Changes to a minibinder against a SpoU-type methyltransferase

The target was a tRNA/rRNA methyltransferase SpoU type domain-containing protein from Planctomycetota.

Target sequence: MDPQGALPPVIDVAVDDPRLDRFRGVRDRELRGTLGLHAIESERVVRRFLAAALRRRAHPMPPVLEPHALLVTPDACERLADLTAHFPALAVYRCSDERALHGITGYTMHSGAILLGVRHDDGSLTDLDAWLARTPHEPRELLVALDGITQTDNVGAIFRNAASFGARAAILSPRASDPFLRKTLRVSMGRALNIPWCRADAAEWPACLDRLRRDHGYAIVAAEDTPDAVELARFTAVARSIPARMIVVFGAEQDGVSRAVLDLADAVVKIPMLRAGSALARDLADDPPSLNVSIASAVMLHGLLADAS

Starting binder sequence: MIKVYKIILFNKKGESVEQELFVNEGDDIEEVLNIHYAQKRTKVLVYKDGEDTPKEIILKKVKR

Backbone model:
Amino acid sequence: MDPQGALPPVIDVAVDDPRLDRFRGVRDRELRGTLGLHAIESERVVRRFLAAALRRRAHPMPPVLEPHALLVTPDACERLADLTAHFPALAVYRCSDERALHGITGYTMHSGAILLGVRHDDGSLTDLDAWLARTPHEPRELLVALDGITQTDNVGAIFRNAASFGARAAILSPRASDPFLRKTLRVSMGRALNIPWCRADAAEWPACLDRLRRDHGYAIVAAEDTPDAVELARFTAVARSIPARMIVVFGAEQDGVSRAVLDLADAVVKIPMLRAGSALARDLADDPPSLNVSIASAVMLHGLLADAS
Amino acid sequence: MIKVYKIILFNKKGESVEQELFVNEGDDIEEVLNIHYAQKRTKVLVYKDGEDTPKEIILKKVKR
């Protein structure tokens, strides 16, 4: 703890204060593409982010998102003071109430707090690889890999699932949407801020998975319904947590896990569906159902990571 | 109790990768290896408790 760290000044602001100009364009396209800023909305998510940033100050998770500016109502300012006190470079602007806050941002928010974080890097494989090398491995751990999953709703939901079940990191294929987009952060409930990630470039994907296997001891497990796939319940029933370290790959809704990844994988695992012999199974015999990839990820991660309790 | 084994996995071309295998006491290690690796691997070398000489196991695909 640094009791001599300067408390950030809380600056009382009117709606038209020019220091708030960066908050007036809190639309994703303007923040992402021009200013390198990411909006973190709601007091709860802001609190979650600041607490995590403080805990990880000595060992930052890639990509690093640093607190840049906070716009806050008086009540939210007071409730967050225990955390903002630890960030002397964070500009804290206090407006009069939520109506003033909405007048600044230009849209209705269901919260008295919005934080702008700044990112200086693009989430490289090099940075993630270095982080994996310098941080302790757990006896059982899992990385998620997103193969061809580009929609923000699916990326956000998979990140929420990954954080909820304790995945160590995420690896995204080249065209995936940025997990720090405002919409993706909202869908993940801010949980995309809780795990490190990278987005591989086209030259690295999917060969990077084999490199992670060789360098860090990860087995590659594809979540896909192929003729030779092993059912999830069977995969986990014998000697749970072998392999001790896994990269579990989820594929795009339309095309699934790519052939290149399937060829690379050590195992292919499926979620069995439709009870054989049921009326519905007979009715759907020539048009069998599939799960949305975000739902499939929750089922897979629970099966692979949850303890018997 | 969980036991940790060093294993070396081989594909049809003879290419290999090293991994660690966790096996709960009482589980059949050959069944575990077949379930987890026989889809893509043909052979595994298992090193027991620091022994220099591994046990060779030919993998058999698991029926669904």
């Amino acid at each position: 703890m640094d009791p001599q760290g300067a408390l950030p000044p809380v600056i009382d602001v009117a709606v038209d204060d020019p220091r708030l100009d960066r908050f007036r364009g809190v639309r994703d396209r303007e923040l992402r593409g021009t200013l390198g800023l990411h909006a973190i909305e709601s007091e709860r998510v802001v609190r979650r982010f600041l607490a995590a940033a403080l805990r990880r100050r000595a060992h930052p998770m890639p990509p690093v998102l640093e607190p840049h500016a906070l716009l806050v109502t008086p009540d939210a300012c007071e409730r967050l003071a225990d955390l903002t006190a630890h960030f002397p470079a964070l500009a804290v602007y206090r407006c009069s109430d939520e109506r003033a806050l909405h007048g600044i941002t230009g849209y209705t928010m269901h919260s008295g707090a919005i934080l702008l974080g700044v990112r200086h890097d693009d989430g490289s494989l090099t940075d993630l690889d270095a982080w994996l090398a310098r941080t302790p491995h757990e006896p059982r751990e899992l990385l998620v890999a997103l193969d061809g999953i580009t929609q923000t709703d699916n990326v956000g939901a998979i990140f929420r699932n990954a954080a909820s079940f304790g995945a160590r990191a995420a690896i995204l294929s080249p065209r995936a949407s940025d997990p720090f987009l405002r919409k993706t952060l909202r869908v993940s409930m801010g949980r995309a801020l809780n795990i490190p990630w990278c987005r591989a470039d086209a030259a690295e994907w999917p060969a990077c998975l084999d490199r992670l296997r060789r360098d860090h001891g990860y087995a590659i497990v594809a979540a896909e319904d192929t003729p030779d796939a092993v059912e999830l319940a069977r995969f986990t029933a014998v000697a749970r947590s072998i392999p001790a370290r896994m990269i579990v790959v989820f594929g795009a809704e339309q095309d699934g896990v790519s052939r290149a990844v399937l060829d690379l994988a050590d195992a292919v695992v499926k979620i069995p569906m439709l009870r054989a012999g049921s009326a519905l199974a007979r009715d759907l015999a020539d048009d069998p159902p599939s799960l949305n990839v975000s739902i499939a990820s929750a089922v897979m991660l629970h099966g692979l990571l949850a303890d018997a309790s | 109790m969980i036991k940790v084994y060093k294993i070396i996995l081989f594909n049809k071309k003879g290419e290999s990768v090293e991994q660690e295998l966790f096996v709960n006491e009482g589980d059949d290690i050959e069944e575990v290896l077949n379930i987890h690796y026989a889809q893509k691997r043909t052979k595994v070398l298992v090193y027991k408790d620091g022994e220099d000489t591994p046990k060779e196991i030919i993998l058999k695909k698991v029926k669904r």

All structures and outcomes described here were computed, and none was measured in an experiment.

1. Changing His36 to Ala in the binder's helix reduced predicted binding relative to the starting design, the first reference. The histidine had hydrogen-bonded to the backbone of target Phe235 and packed against Phe235, Ile242 and Pro243. The new design could not be placed reliably, perhaps because alanine was too small to cover this nonpolar patch.

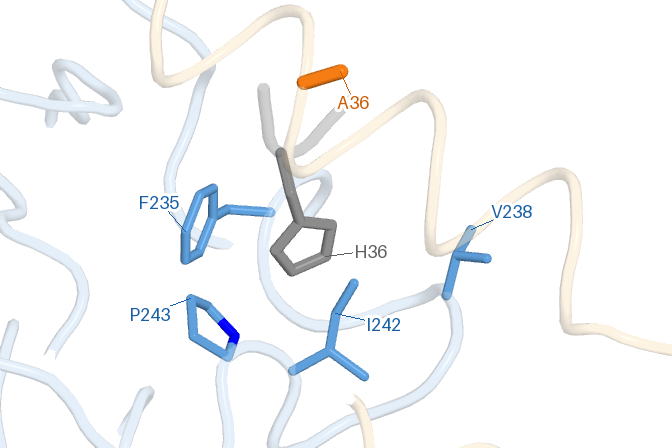
His36 to Ala, overlaid on the reference pose near target Phe235, Ile242 and Pro243, with the old side chain gray, the new one orange and target residues blue. The close-ups each come from a single predicted structure, whose polar contacts are dashed; the description keeps to bonds found in a majority of the models.

2. Glu31 to Trp and Ile35 to Val, both in the helix, together left predicted binding essentially unchanged, and neither was kept. Glu31 had only grazed target Val238, whereas tryptophan packed against it and Arg234. Valine retained isoleucine's contacts with target Arg234 and Phe235 but lost Val238. The two effects may have offset each other.

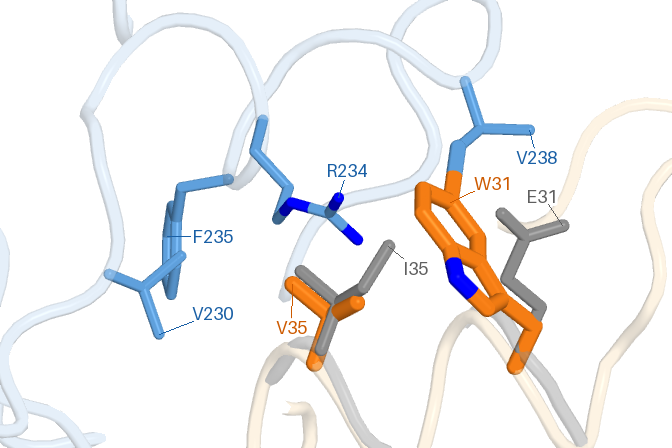
Glu31 to Trp and Ile35 to Val beside target Arg234, Phe235 and Val238.

3. With Ile35 to Phe, the design ranked worse and its pose became uncertain. Isoleucine had rested against target Arg234, Phe235 and Val238. Phenylalanine is also hydrophobic, so its larger, rigid ring was the likelier problem.

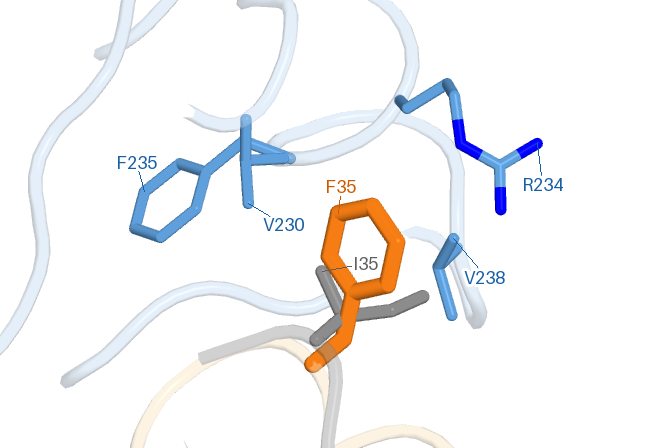
Ile35 to Phe among target Val230, Arg234, Phe235 and Val238.

4. Lys40 to Glu, in the loop after the binder's helix, brought a predicted loss. Lysine had hydrogen-bonded to the backbone of target Leu262 and Ala265 and lain against Asp266. No dependable pose emerged with glutamate, which cannot donate hydrogen bonds to backbone carbonyls and was probably repelled by the aspartate.

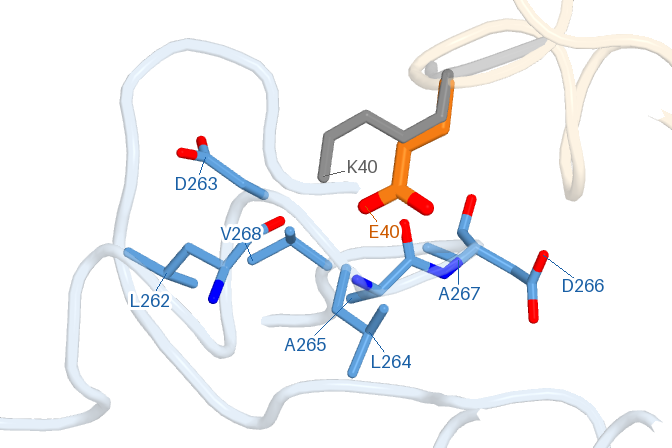
Lys40 to Glu, overlaid on the reference pose near target Leu262, Ala265 and Asp266.

5. Pairing Lys40 to Glu with Val62 to Ile also ranked worse than the reference. Val62, in the binder's tail, had made only glancing contact with target Arg234. The pose was again unresolved, so isoleucine did not make up for the charge reversal, and its own effect remained unknown.

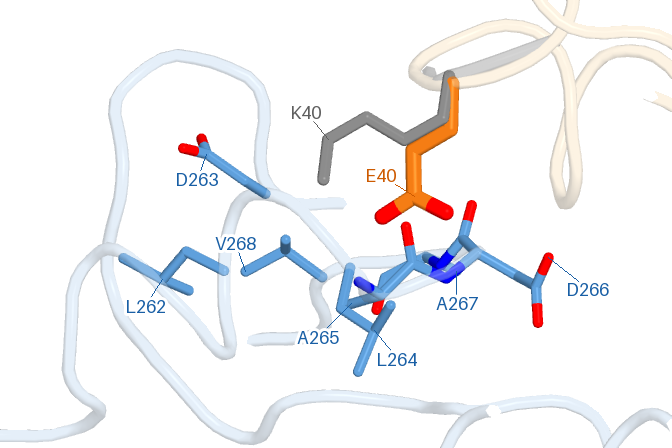
Lys40 to Glu from the paired design, overlaid on the reference pose along target Leu262 to Val268.

6. His36 to Ile gave a predicted gain, and this design became the reference. Isoleucine gave up histidine's hydrogen bond and only brushed target Ala219, Ile242, Asp266 and Ala267. Elsewhere, binder Ile2 picked up target Pro139 and Pro243, and binder Gln19 replaced Val17 against target Arg213. The local contacts did not explain the gain, though comparison with alanine suggested that bulk mattered here more than the hydrogen bond.

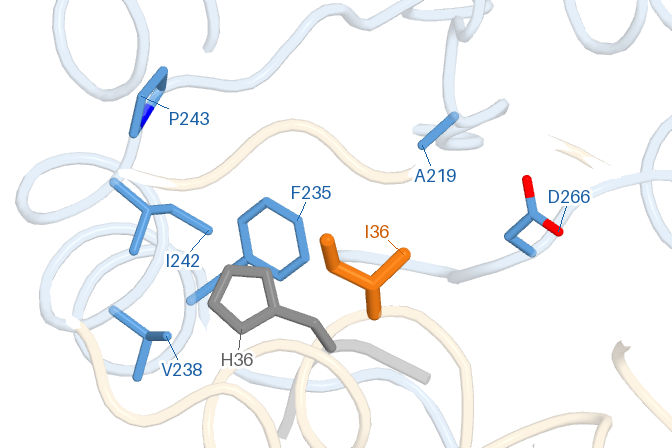
His36 to Ile near target Ala219, Phe235, Ile242, Pro243 and Asp266.

7. Predicted binding improved with Arg64 to Gln at the binder's C-terminus, and the change joined Ile36 in the reference. Arginine had formed a salt bridge with target Asp228, whereas glutamine just reached Arg234. Meanwhile, binder Asp27 gained a hydrogen bond to the backbone of target Ser241, and binder Ile36 settled against target Pro243. Any benefit seemed indirect, since losing a salt bridge would not itself be expected to help.

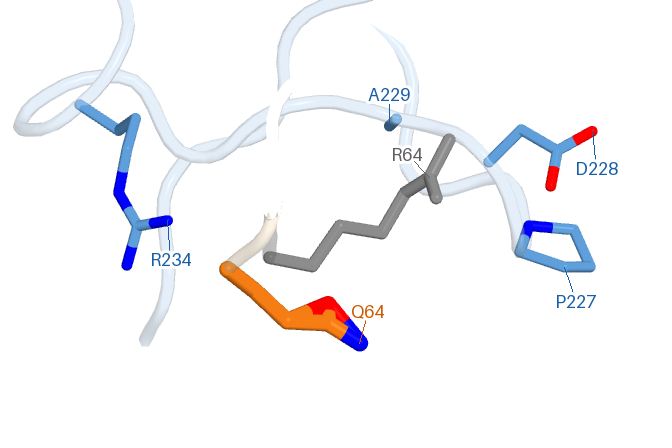
Arg64 to Gln near target Pro227, Asp228, Ala229 and Arg234.

8. The design carrying Phe22 to His, in the binder's second strand, ranked worse. Phenylalanine had packed against target Gly217 and Arg245, with a backbone-to-backbone hydrogen bond to Ala244. In a shifted pose, histidine hydrogen-bonded to the backbone of target Pro139, and the backbone pairing moved to Ile242. Binder Asp27 lost its bond to target Ser241. The polar ring may have favored a less suitable alignment.

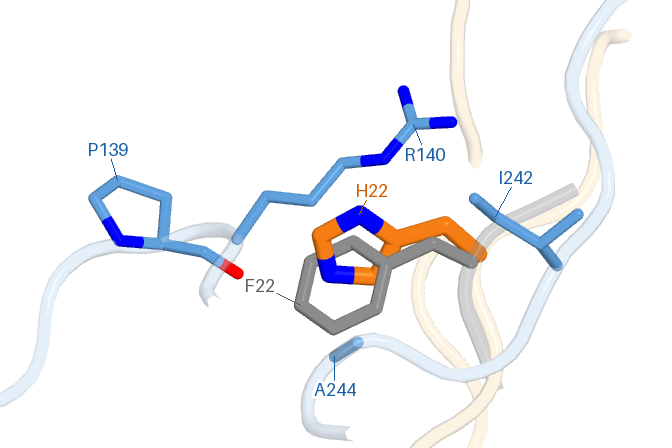
Phe22 to His, with the old binder overlaid on the new pose, near target Pro139, Ile242 and Ala244.

9. Val17 to Gln, in the same strand, made no appreciable difference to predicted binding and was not retained. Valine had no consistent target contact in the reference, and glutamine only skimmed target Asp210 and Arg213, suggesting a peripheral position. The bond from binder Asp27 to target Ser241 disappeared here too, without evident cost.

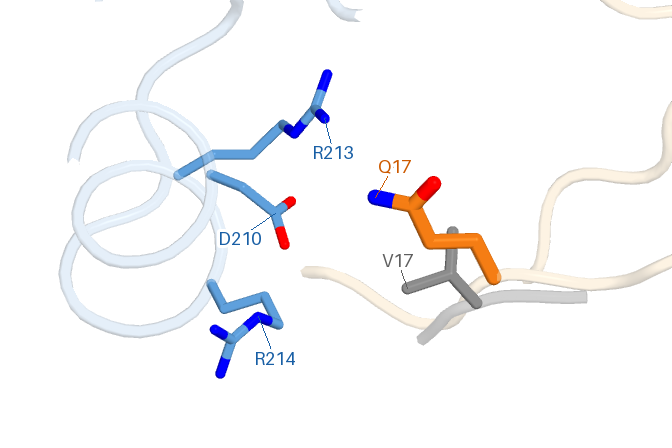
Val17 to Gln near target Asp210, Arg213 and Arg214.

10. A predicted loss followed Phe22 to Tyr combined with Lys63 to Tyr. Like histidine, Tyr22 left target Gly217 and Arg245, hydrogen-bonded to the backbone of Pro139 and paired with Ile242 as the pose shifted. In the tail, Tyr63 lost the bond that lysine's backbone had made to target Arg234. Either change could have been responsible, although the repeated shift hinted that polar rings suited position 22 poorly.

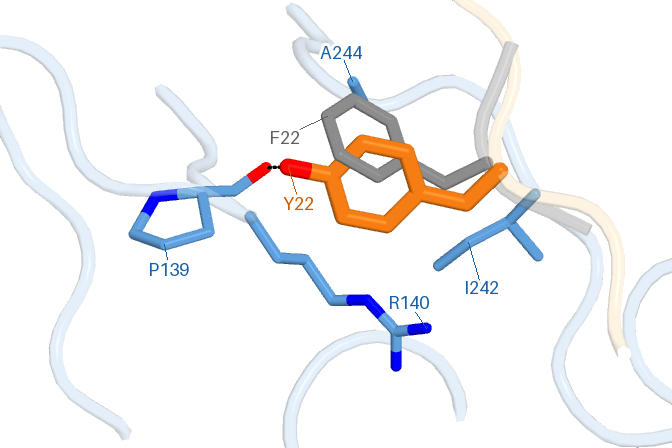
Phe22 to Tyr, with the old binder overlaid on the new pose, near target Pro139, Arg140, Ile242 and Ala244.

11. Gln39 to Glu, just past the binder's helix, sharply reduced predicted binding. Glutamine had packed against target Val230 and Ala267 and hydrogen-bonded to the backbone of Val268. The pose moved, and glutamate lost these contacts and lay beside the like-charged target Asp228. Because the two side chains have almost the same shape, the added charge and missing amide donor were the probable causes.

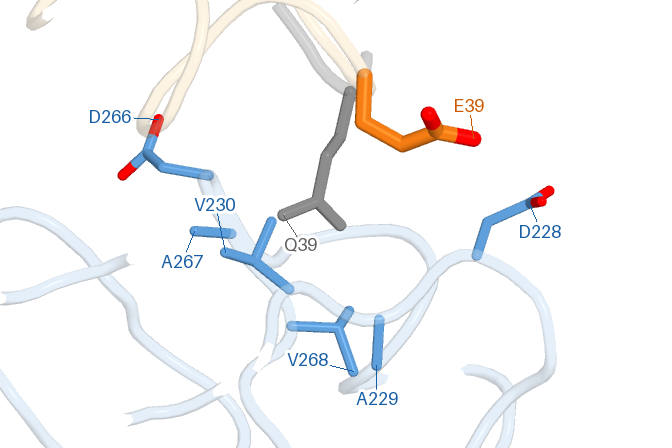
Gln39 to Glu near target Asp228, Val230, Ala267 and Val268.

12. Asn24 to Trp, in the loop after the second strand, ranked far worse. Asparagine had lightly touched target Pro139, Arg140, Arg240 and Ile242, and the model found no convincing placement with tryptophan. Such faint contacts did not explain the size of the loss, but the large ring may have crowded the target's loops or distorted the binder's own.

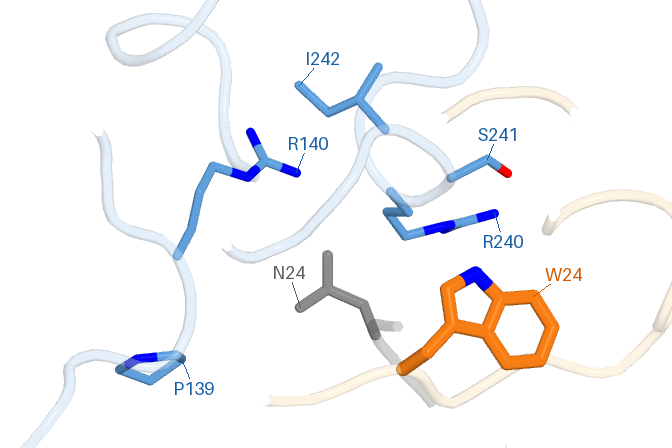
Asn24 to Trp, overlaid on the reference pose near target Pro139, Arg140, Arg240 and Ile242.

13. Ile36 to Glu caused a large predicted loss and left the pose undefined. In the reference, isoleucine had packed against target Pro243 and Asp266. Glutamate would presumably have put a negative charge in largely nonpolar surroundings, next to an aspartate. Taken with alanine and histidine, this suggested a preference for a sizeable, uncharged hydrophobic side chain.

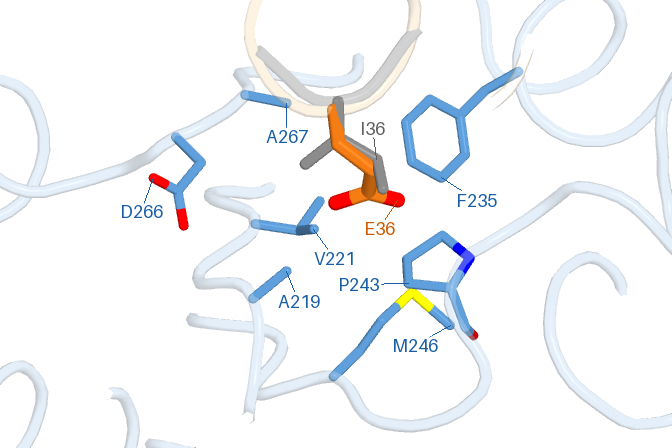
Ile36 to Glu, overlaid on the reference pose near target Phe235, Pro243 and Asp266.

14. With Val32 to Asn in the helix, predicted binding fell steeply. Valine had touched target Ser241, while asparagine lay against the nonpolar Val238 and Ile242, where its amide may have lacked hydrogen-bond partners. Binder Asp27, Lys40 and Lys63 also lost hydrogen bonds to target Ser241, Asp263 and Arg234, respectively. Asparagine's poor helix propensity could have contributed.

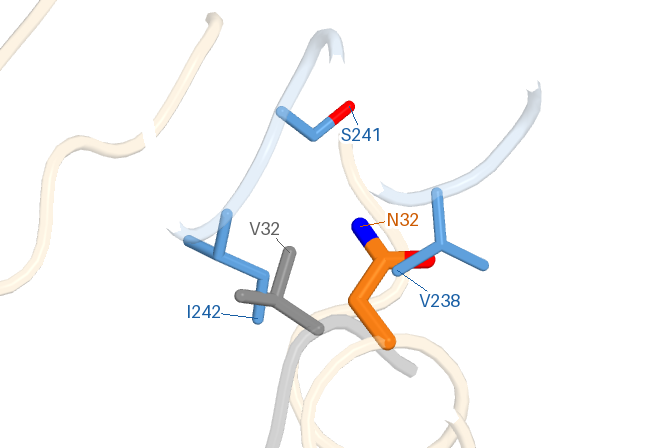
Val32 to Asn beside target Val238, Ser241 and Ile242.

15. Glu20 to Lys together with Val23 to Gly, both in the second strand, ranked far better, and both were kept. Position 20 merely grazed target Gly217 before and after. Valine had brushed target Ala244, and glycine lightly touched Ser241 and Ile242 as well. The new packing arose elsewhere, with binder Tyr5 against target Ile242 and binder Leu21 against Ile242 and Pro243. Removing the valine side chain may have let the target's loop nestle closer, but neither change was tested alone.

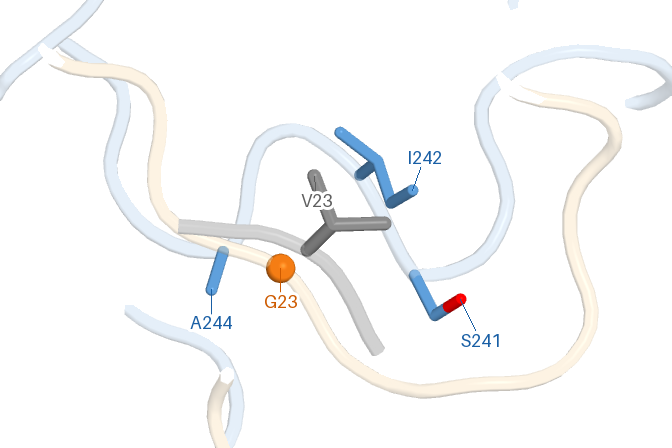
Val23 to Gly beside target Ser241, Ile242 and Ala244.

The best design carried Glu20 to Lys, Val23 to Gly, His36 to Ile and Arg64 to Gln. It ranked far better than the starting design, and its interface was predicted with confidence.

Final binder sequence: MIKVYKIILFNKKGESVEQKLFGNEGDDIEEVLNIIYAQKRTKVLVYKDGEDTPKEIILKKVKQ

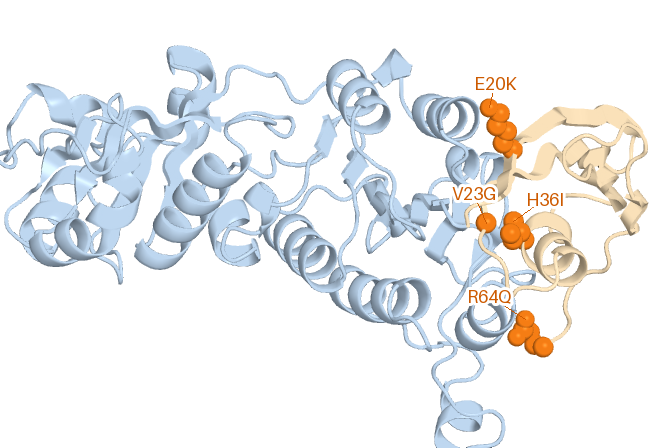
The final complex, with the target pale blue, the binder pale orange and the side chains that differ from the start as orange spheres.

Overall, the predictions favored hydrophobic cover for target Phe235, Val238, Ile242 and Pro243. The binder supplied it through Val32, Ile35 and Ile36, supported by Tyr5, Leu21 and Ile29. Medium-sized aliphatic side chains suited the helix, while Asn at 32, Phe at 35 and Ala or Glu at 36 were disfavored.

Beside this patch, the predictions favored Phe over polar rings at binder position 22, and the pairing of Lys20 with Gly23. They preferred compact Asn to bulky Trp at 24, in a loop where Asn24 and Asp27 ultimately hydrogen-bonded to target Ser241 and Asp27 formed a salt bridge with target Arg240.

Along target Leu262 to Val268, the predictions favored hydrogen-bond donors able to reach the backbone, namely binder Gln39 and Lys40, and Gln ranked above Arg in the tail at 64. The clearest thing to avoid was negative charge near target Asp266, as glutamate at binder position 36, 39 or 40 reduced predicted binding every time.